The target is a phage tail assembly protein from Gammaproteobacteria, or possibly one domain of it: MSSIEVELQHPISIDGAQVKILRLRRPKVRDMLGVEQGARSDAEKEIQLFANLCEVTPEQLLDLDMADYAKLQKAYQDFLS

The starting binder is an antibody Fv: VH: EVKLLESGPGLVQPSQTLSLTCTVSGFSVDKYQLSWVRQPPGKGLEWIAAITPFDDKNYNSALKSRLSINRDTSKSQVFLKMNSLQTEDTAIYFCTRFRQKEKDNYWGPGTMVTVSS VL: DIQMTQSPPSLSASLGDKVTITCQASQDIRSNLAWYQQKPGKAPRQLIRYASELALGTPSRFSGSGSGRDFSFSISNVASEDIASYYCLQYGNFRTFGAGTKLEIK

Co-folded model of the target and the binder:
């Protein structure tokens, strides 16, 4: 499985469009290296990682409802198991 | 190289349906938001529709009842249909790709549509 | 719907001038604003996104500023190749262009 589609209960605006689904691609070690640089908290690293995996900006993810953000966390964990 | 190219009928009559195609190369249409923008002669730009990678379809509220946007990933194409054409729908129609995450933006050269009897 | 009020509708400048164009949004759009240049007979070209970020290939004499509802675009050292129409685009919710500003050189 190369990606997981995450349906949002609360749509967000990405680049002017209302978006109901985010696609989280399968993470690789290079994705982890990309977020380990710089002085970031664990929360900021996770947001940057998910933004990279969803092909959006971290700022665009900050508009997610926390229930929908939890769905991204679940999708990420499903790739690790 | 990323390219977008619009094609359409050129001349159409009032009350007919406009069908426009944006053919792309250098990327997959299911990975980017694509938009249609029009410009009546001598006037400004007007955004009219967009389709997201996940088939979310967004329309200019003033035109929404007459518009339909779709895509065919296997043909690398995005389509716009506009029903019930009127003379004020005469414009150059552009296909464009913009995503804040990347520094480039892309436009086709546009295709002229004239609505006249 | 978010309305964009762009000023001025037209502008006449001498070579080497600094010119400023403004856009005001009817609602807070944070920094979700882009600026486009369109030369006669050509497709628009994005110069600036996210209010102040230069798009790829945009000369540094172009700049943008603002957030929320009030945005400015400036060209320093205006050159003859800057003869064009300029449009702001909000993309905070859907997309709305400003009415445009036509720049002419005296």
């Amino acid at each position: 499985m190369s990606s997981i589609e995450v349906e949002l209960q609360h749509p967000i605006s990405i680049d002017g469009a209302q978006v109901k689904i985010l696609r989280l691609r399968r993470p690789k070690v290079r994705d982890m290296l990309g977020v380990e640089q710089g002085a970031r908290s664990d929360a900021e690293k996770e947001i940057q990682l998910f933004a990279n995996l969803c092909e959006v900006t971290p700022e665009q993810l900050l508009d997610l409802d926390m229930a929908d953000y939890a769905k991204l966390q679940k999708a990420y964990q499903d790739f690790l198991s | 190289e990323v390219k977008l190219l619009e094609s359409g009928p050129g001349l159409v009559q009032p009350s007919q349906t406009l069908s426009l195609t944006c053919t792309v190369s250098g990327f997959s249409v299911d990975k980017y938001q694509l938009s249609w923008v029009r410009q009546p002669p001598g006037k400004g730009l007007e955004w009219i529709a967009a389709i997201t990678p996940f088939d979310d379809k967004n329309y200019n509220s003033a035109l929404k009842s007459r518009l339909s946007i779709n895509r065919d990933t296997s043909k690398s194409q995005v389509f716009l249909k506009m029903n019930s054409l009127q003379t004020e729908d005469t414009a150059i129609y552009f296909c464009t790709r913009f995503r804040q995450k990347e520094k480039d933006n892309y436009w086709g050269p546009g295709t002229m549509v004239t609505v006249s009897s | 719907d978010i309305q964009m009020t762009q000023s001025p509708p037209s502008l006449s400048a001498s070579l080497g001038d600094k010119v400023t164009i403004t856009c005001q949004a009817s609602q807070d759009i944070r920094s979700n604003l882009a600026w486009y240049q369109q030369k006669p007979g050509k497709a628009p070209r994005q110069l600036i996104r996210y209010a102040s970020e230069l798009a790829l290939g945009t000369p540094s004499r172009f700049s943008g500023s603002g957030s929320g509802r009030d945005f400015s675009f400036s060209i320093s050292n205006v050159a003859s190749e800057d003869i064009a129409s300029y449009y702001c685009l909000q993309y905070g919710n859907f997309r709305t262009f400003g009415a445009g500003t036509k720049l002419e050189i005296k």

The site centres on the target's Asp15–Gly16 loop and its flanking strands, from Ser13 to Arg23. Alongside lies an acidic stretch of loop and helix, from Glu55 to Asp63. We label binder residues HC for heavy chain and LC for light, numbered sequentially along each chain. Residues without a label are the target's.

Every structure and binding outcome here is a prediction, with no affinity measurement behind it. Each trial makes replacements in the best design so far, the incumbent, and is compared with it.

## Trial 1: LC 94

After LC F94W, the predicted affinity for the target is far lower. LC Phe94 makes a backbone-to-backbone hydrogen bond with Gly16. Tryptophan could in principle keep that bond, yet the variant cannot be placed reliably. Perhaps the larger ring crowds this close approach.

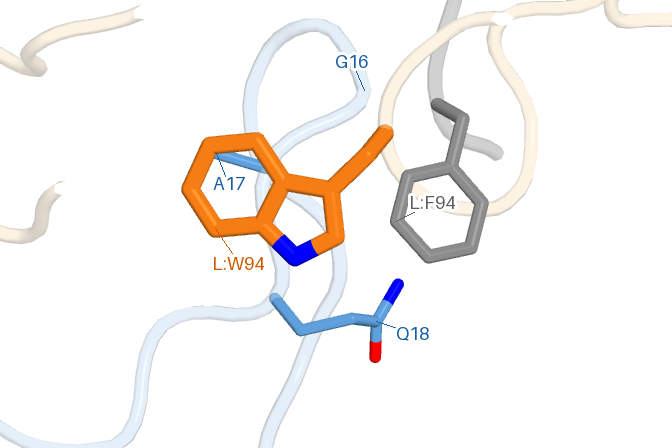
LC F94W beside Gly16, Ala17 and Gln18, with the old side chain gray, the new one orange and target residues blue. Throughout, dashed lines are the polar contacts of just the one model drawn; some don't hold up in repeat predictions, and the text doesn't count them.

## Trial 2: HC 58 and LC 94

Introduce HC N58Y + LC F94H and what you get is a steep decline in predicted binding. HC Asn58 normally rests against Ala17 and hydrogen-bonds to the Gln18 backbone, close to where LC Phe94 meets Gly16. The model finds no dependable arrangement for the variant, and we cannot separate the two effects.

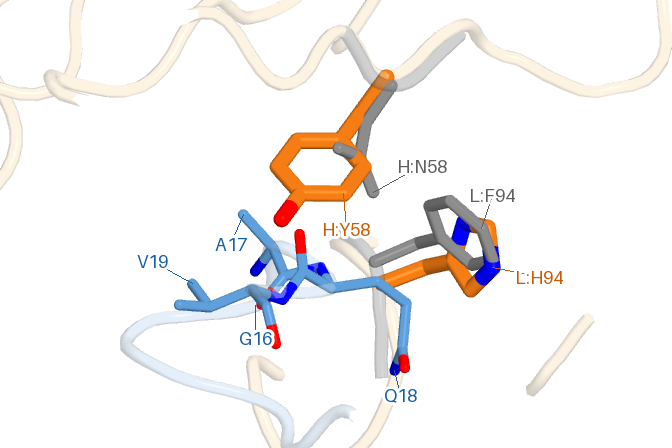
HC N58Y + LC F94H, overlaid on the incumbent's pose, near Gly16 through Val19.

## Trial 3: HC 99 and LC 94

Following HC R99Y + LC F94W, this binder is expected to bind much less tightly. Tyrosine lacks the charge for HC Arg99's salt bridge with Glu55, and again the pose is uncertain. But the tryptophan is already damaging alone, so we learn little about HC 99.

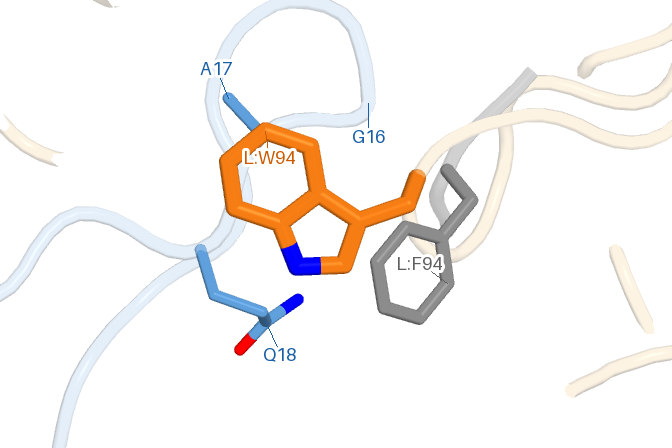
LC F94W with Gly16, Ala17 and Gln18.

## Trial 4: HC 33 and 99

Were the binder to take on HC Q33Y + R99Y, the predicted result would be a large loss of binding. HC Gln33's hydrogen bond to the Ile14 backbone gives way to a ring lying against Ile14, Ala17 and Val19. HC Tyr99 touches Glu55 and bonds to its backbone, but the salt bridge is gone. The new packing apparently cannot repay the polar interactions it displaces.

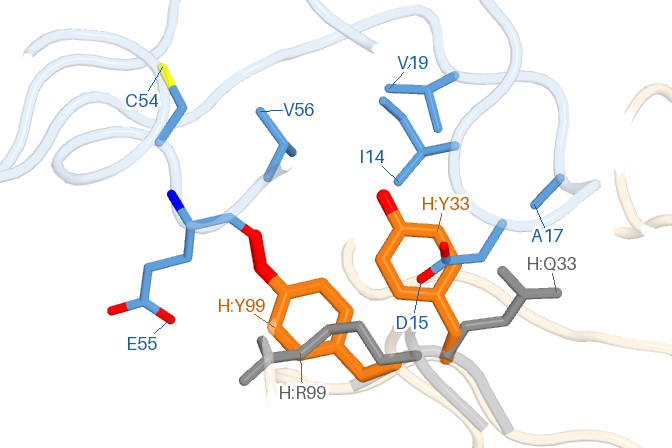
HC Q33Y + R99Y among Ile14, Ala17, Val19 and Glu55.

## Trial 5: HC 56 and LC 94

After HC D56N + LC F94G, the computed affinity is about the same. HC Asn56 still touches Lys20, but its hydrogen bond moves from that residue's backbone to Gln18's, and HC Gln100 gains one to Thr57. LC Gly94 keeps the Gly16 bond with no side chain at all, suggesting that the ring is dispensable. A tie leaves the incumbent in place.

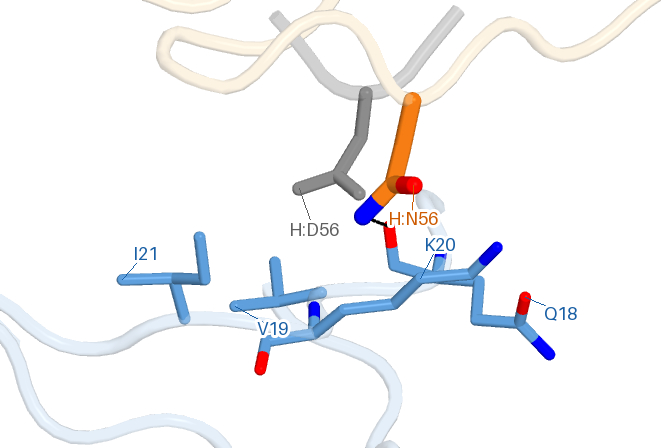
HC D56N beside Gln18 through Ile21.

## Trial 6: LC 91

Introduce LC Y91S and predicted binding declines sharply. Serine preserves the backbone hydrogen bond to Gly16, but loses the tyrosine's packing against Asp15. With only one replacement, we can reasonably infer that the large side chain matters here.

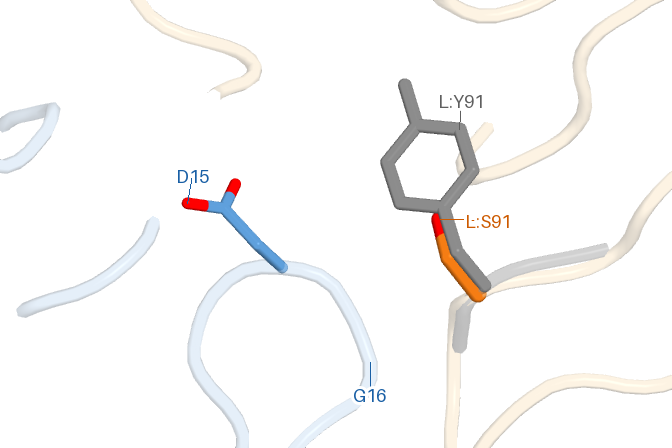
LC Y91S with Asp15 and Gly16.

## Trial 7: HC 98 and LC 94

Following HC F98I + LC F94L, the binder is predicted to hold the target less tightly. Locally, little changes: HC 98 still grazes Asp15, and LC 94 still bonds to Gly16. Elsewhere, HC Asn58 gains contact with Gln18 and HC Gln100 with Asp15, but HC Lys101 leaves Glu55 and Val56. That withdrawal may be the cost.

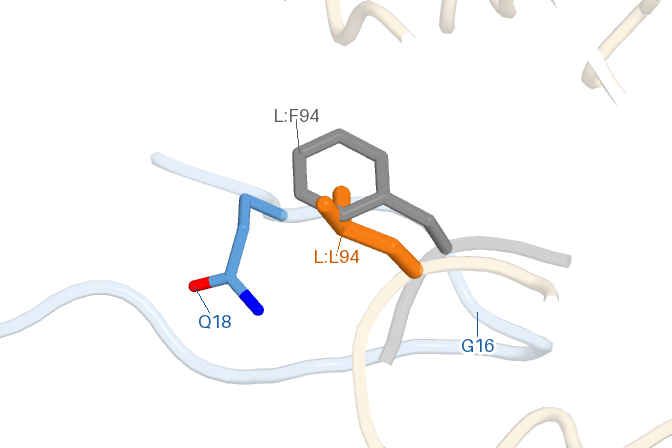
LC F94L near Gly16 and Gln18.

## Trial 8: HC 98 and LC 30

Were the binder to adopt HC F98Y + LC R30A, we would expect a large loss of binding. Alanine cannot make LC Arg30's salt bridge with Asp63, and tyrosine adds a hydroxyl to a ring that only brushes Asp15. No reliable complex emerges, and either could be responsible.

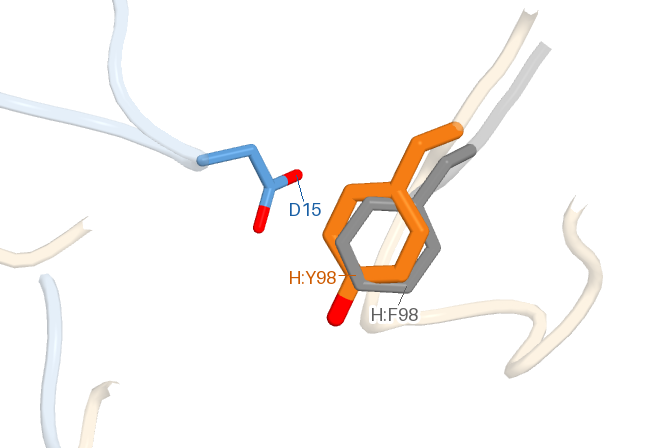
HC F98Y beside Asp15.

## Trial 9: HC 56 and LC 95

After HC D56E + LC R95M, the predicted affinity is higher. Glutamate, one carbon longer than aspartate, keeps the Lys20 contacts while reaching Val19 and the Ile21 backbone. LC Met95 trades arginine's hydrogen bond to the Asp15 backbone for a snug contact with Gly16.

Around them, HC Phe98 settles against Asp15 and HC Gln100 and Lys101 engage Thr57, though HC Gln33 loses its Ile14 bond. Broader contact plausibly explains the gain. The two replacements share the credit, and both enter the incumbent.

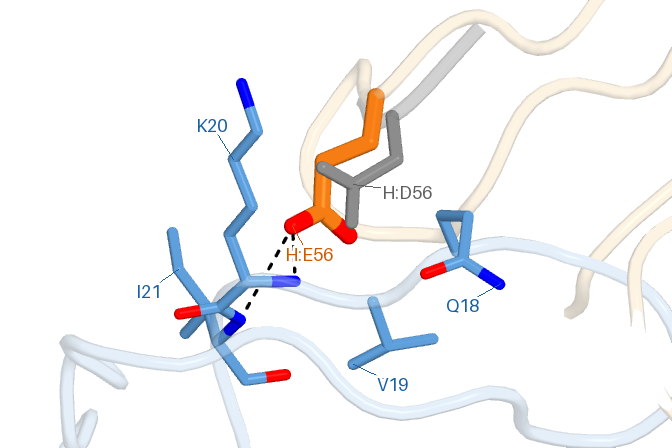
HC D56E along Gln18, Val19, Lys20 and Ile21.

## Trial 10: HC 98 and 101

Introduce HC F98H + K101V and you get a steep predicted decline in binding. HC Lys101 lies along Glu55, Val56 and Thr57, hydrogen-bonding to Asn52 and the Val56 backbone. Valine has neither that reach nor that charge, while histidine alters the ring against Asp15. The pose becomes uncertain, and blame remains shared.

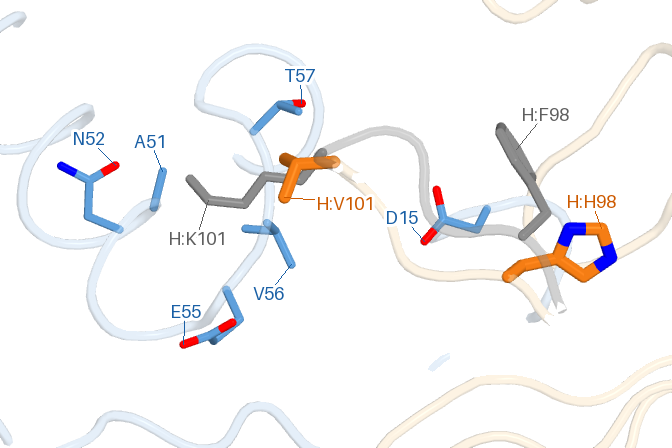
HC K101V + F98H, overlaid on the incumbent's pose, near Asp15, Asn52 and Glu55 through Thr57.

## Trial 11: HC 58 and 98

Following HC N58F + F98V, the binder is expected to bind far less tightly, and has no trustworthy pose. Phenylalanine lacks the amide HC Asn58 offers the Gln18 backbone, and valine may fall short of Asp15. As in trial 2, a ring at HC 58 accompanies a large loss, but never alone.

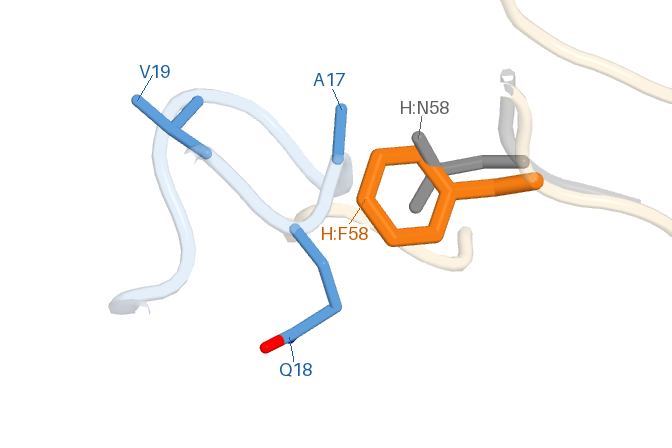
HC N58F, overlaid on the incumbent's pose, beside Ala17, Gln18 and Val19.

## Trial 12: HC 53

Were the binder to take on HC P53S, the computed result would be a severe loss of binding. HC Pro53 has no lasting target contact, so contacts cannot explain why the variant finds no settled pose. Proline's rigidity may shape the CDR-H2 loop that presents HC Phe54 and Glu56.

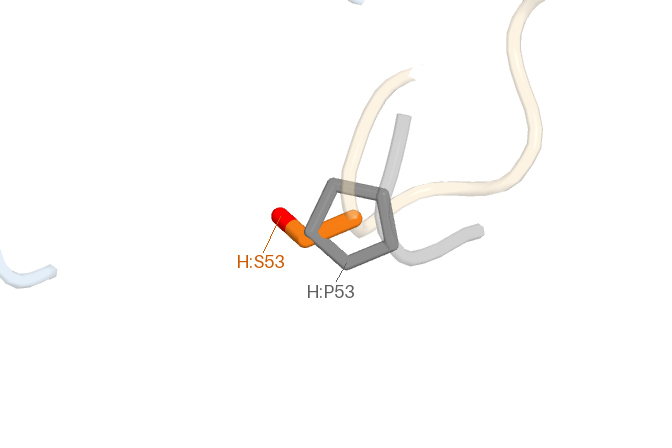
HC P53S, overlaid on the incumbent's pose, with no target residue close enough to draw.

## Trial 13: HC 34

After HC L34V, the modelled affinity is higher. Neither leucine nor valine steadily touches the target, but the backbone of HC Asp30 now hydrogen-bonds to Arg23. The smaller side chain may let CDR-H1 sit differently. We carry the valine forward.

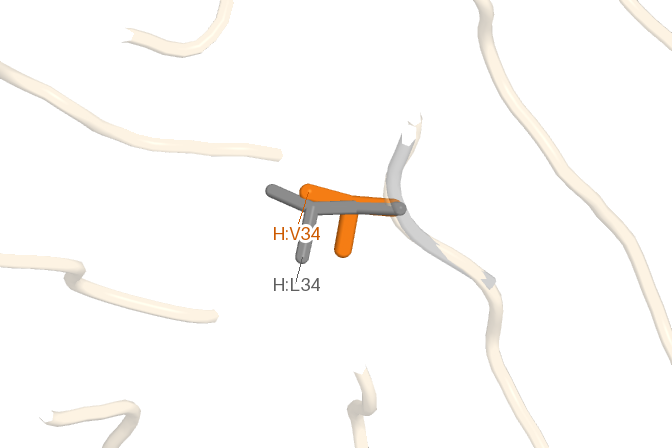
HC L34V, with no target residue close enough to draw.

## Trial 14: HC 31 and LC 32

Introduce HC K31E + LC N32F and what you get is an improvement in predicted binding. LC Asn32 makes no steady contact, whereas phenylalanine lies against Glu59 and Gln60 on the helix. LC Arg30 adds a hydrogen bond to the Glu59 backbone.

HC Glu31 has no lasting contact, but removes a positive charge near Arg23. New packing and reduced repulsion could both help, even as HC Arg99 loses its Glu55 salt bridge. This pair joins the incumbent.

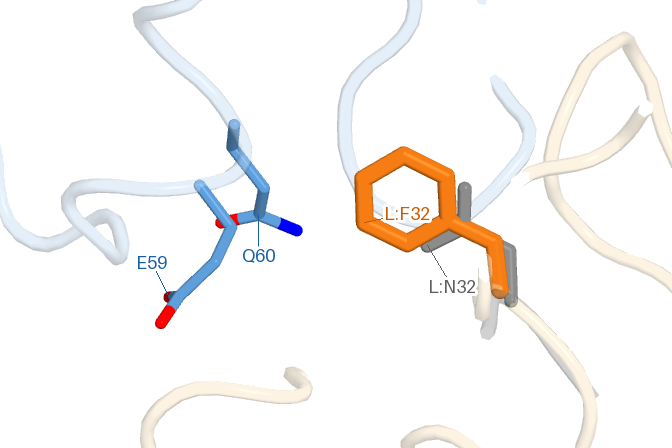
LC N32F with Glu59 and Gln60.

## Trial 15: HC 99

Following HC R99N, the binder is predicted to bind less tightly. By now HC Arg99 only skims Asp15 and Glu55. Asparagine retains just the faint Asp15 contact, and HC Gln100 loses its Thr57 hydrogen bond. Even without a salt bridge, arginine may complement this acidic surface and steady CDR-H3.

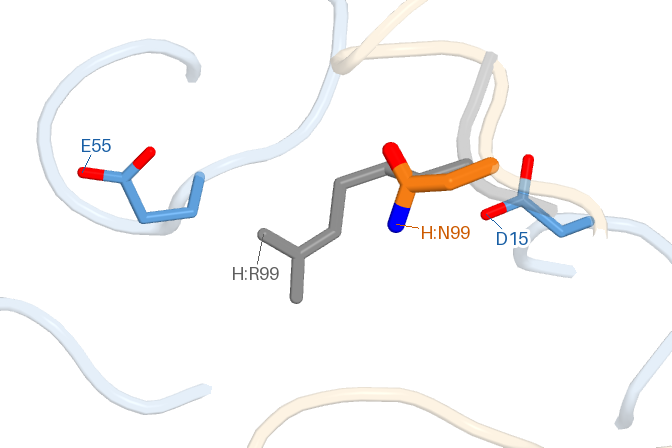
HC R99N near Asp15 and Glu55.

## Trial 16: HC 56 and 98

Were the binder to adopt HC E56K + F98Y, the predicted result would be a large loss of binding. Lysine puts a positive charge beside Lys20, where HC Glu56 bonds to the strand's backbone. With no reliable pose, repulsion is only a guess, especially as the tyrosine also features in trial 8's loss.

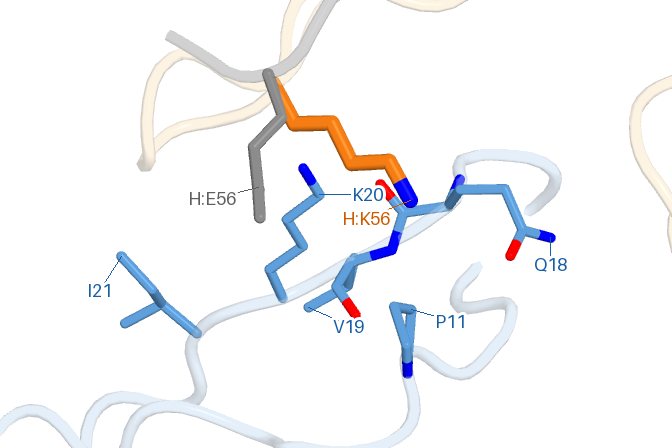
HC E56K, overlaid on the incumbent's pose, near Val19, Lys20 and Ile21.

## What the target asks for

The best design carries HC K31E + L34V + D56E and LC N32F + R95M. It is predicted to bind far better than the start, with a confidently modelled interface.

Its sequence is: VH: EVKLLESGPGLVQPSQTLSLTCTVSGFSVDEYQVSWVRQPPGKGLEWIAAITPFDEKNYNSALKSRLSINRDTSKSQVFLKMNSLQTEDTAIYFCTRFRQKEKDNYWGPGTMVTVSS VL: DIQMTQSPPSLSASLGDKVTITCQASQDIRSFLAWYQQKPGKAPRQLIRYASELALGTPSRFSGSGSGRDFSFSISNVASEDIASYYCLQYGNFMTFGAGTKLEIK

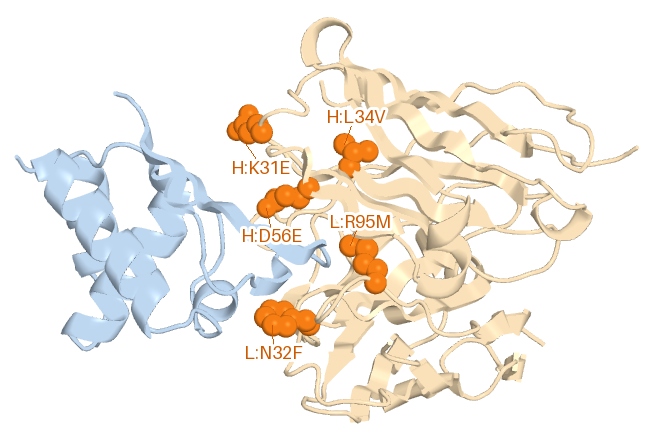
The final complex, target pale blue and binder pale orange, with side chains that differ from the start as orange spheres.

The predictions favor enclosing the Asp15–Gly16 loop, with tyrosine at LC 91, phenylalanine at HC 98, methionine at LC 95 and backbone bonds from LC 91 and 94. Along the adjoining strand, they favor hydrogen-bonding side chains, HC Glu56 and Asn58, with HC Phe54 against Ile21 and Arg23. Toward the acidic stretch, they favor long positive side chains at HC 99, HC 101 and LC 30, plus a ring at LC 32. Behind the interface, they favor HC Pro53 and Val34.

They argue against tryptophan at LC 94, serine at LC 91 or HC 53, and asparagine at HC 99. More tentatively, since these appear only in pairs, they discourage rings at HC 33 and 58, lysine at HC 56, and any of the tested replacements for HC Phe98.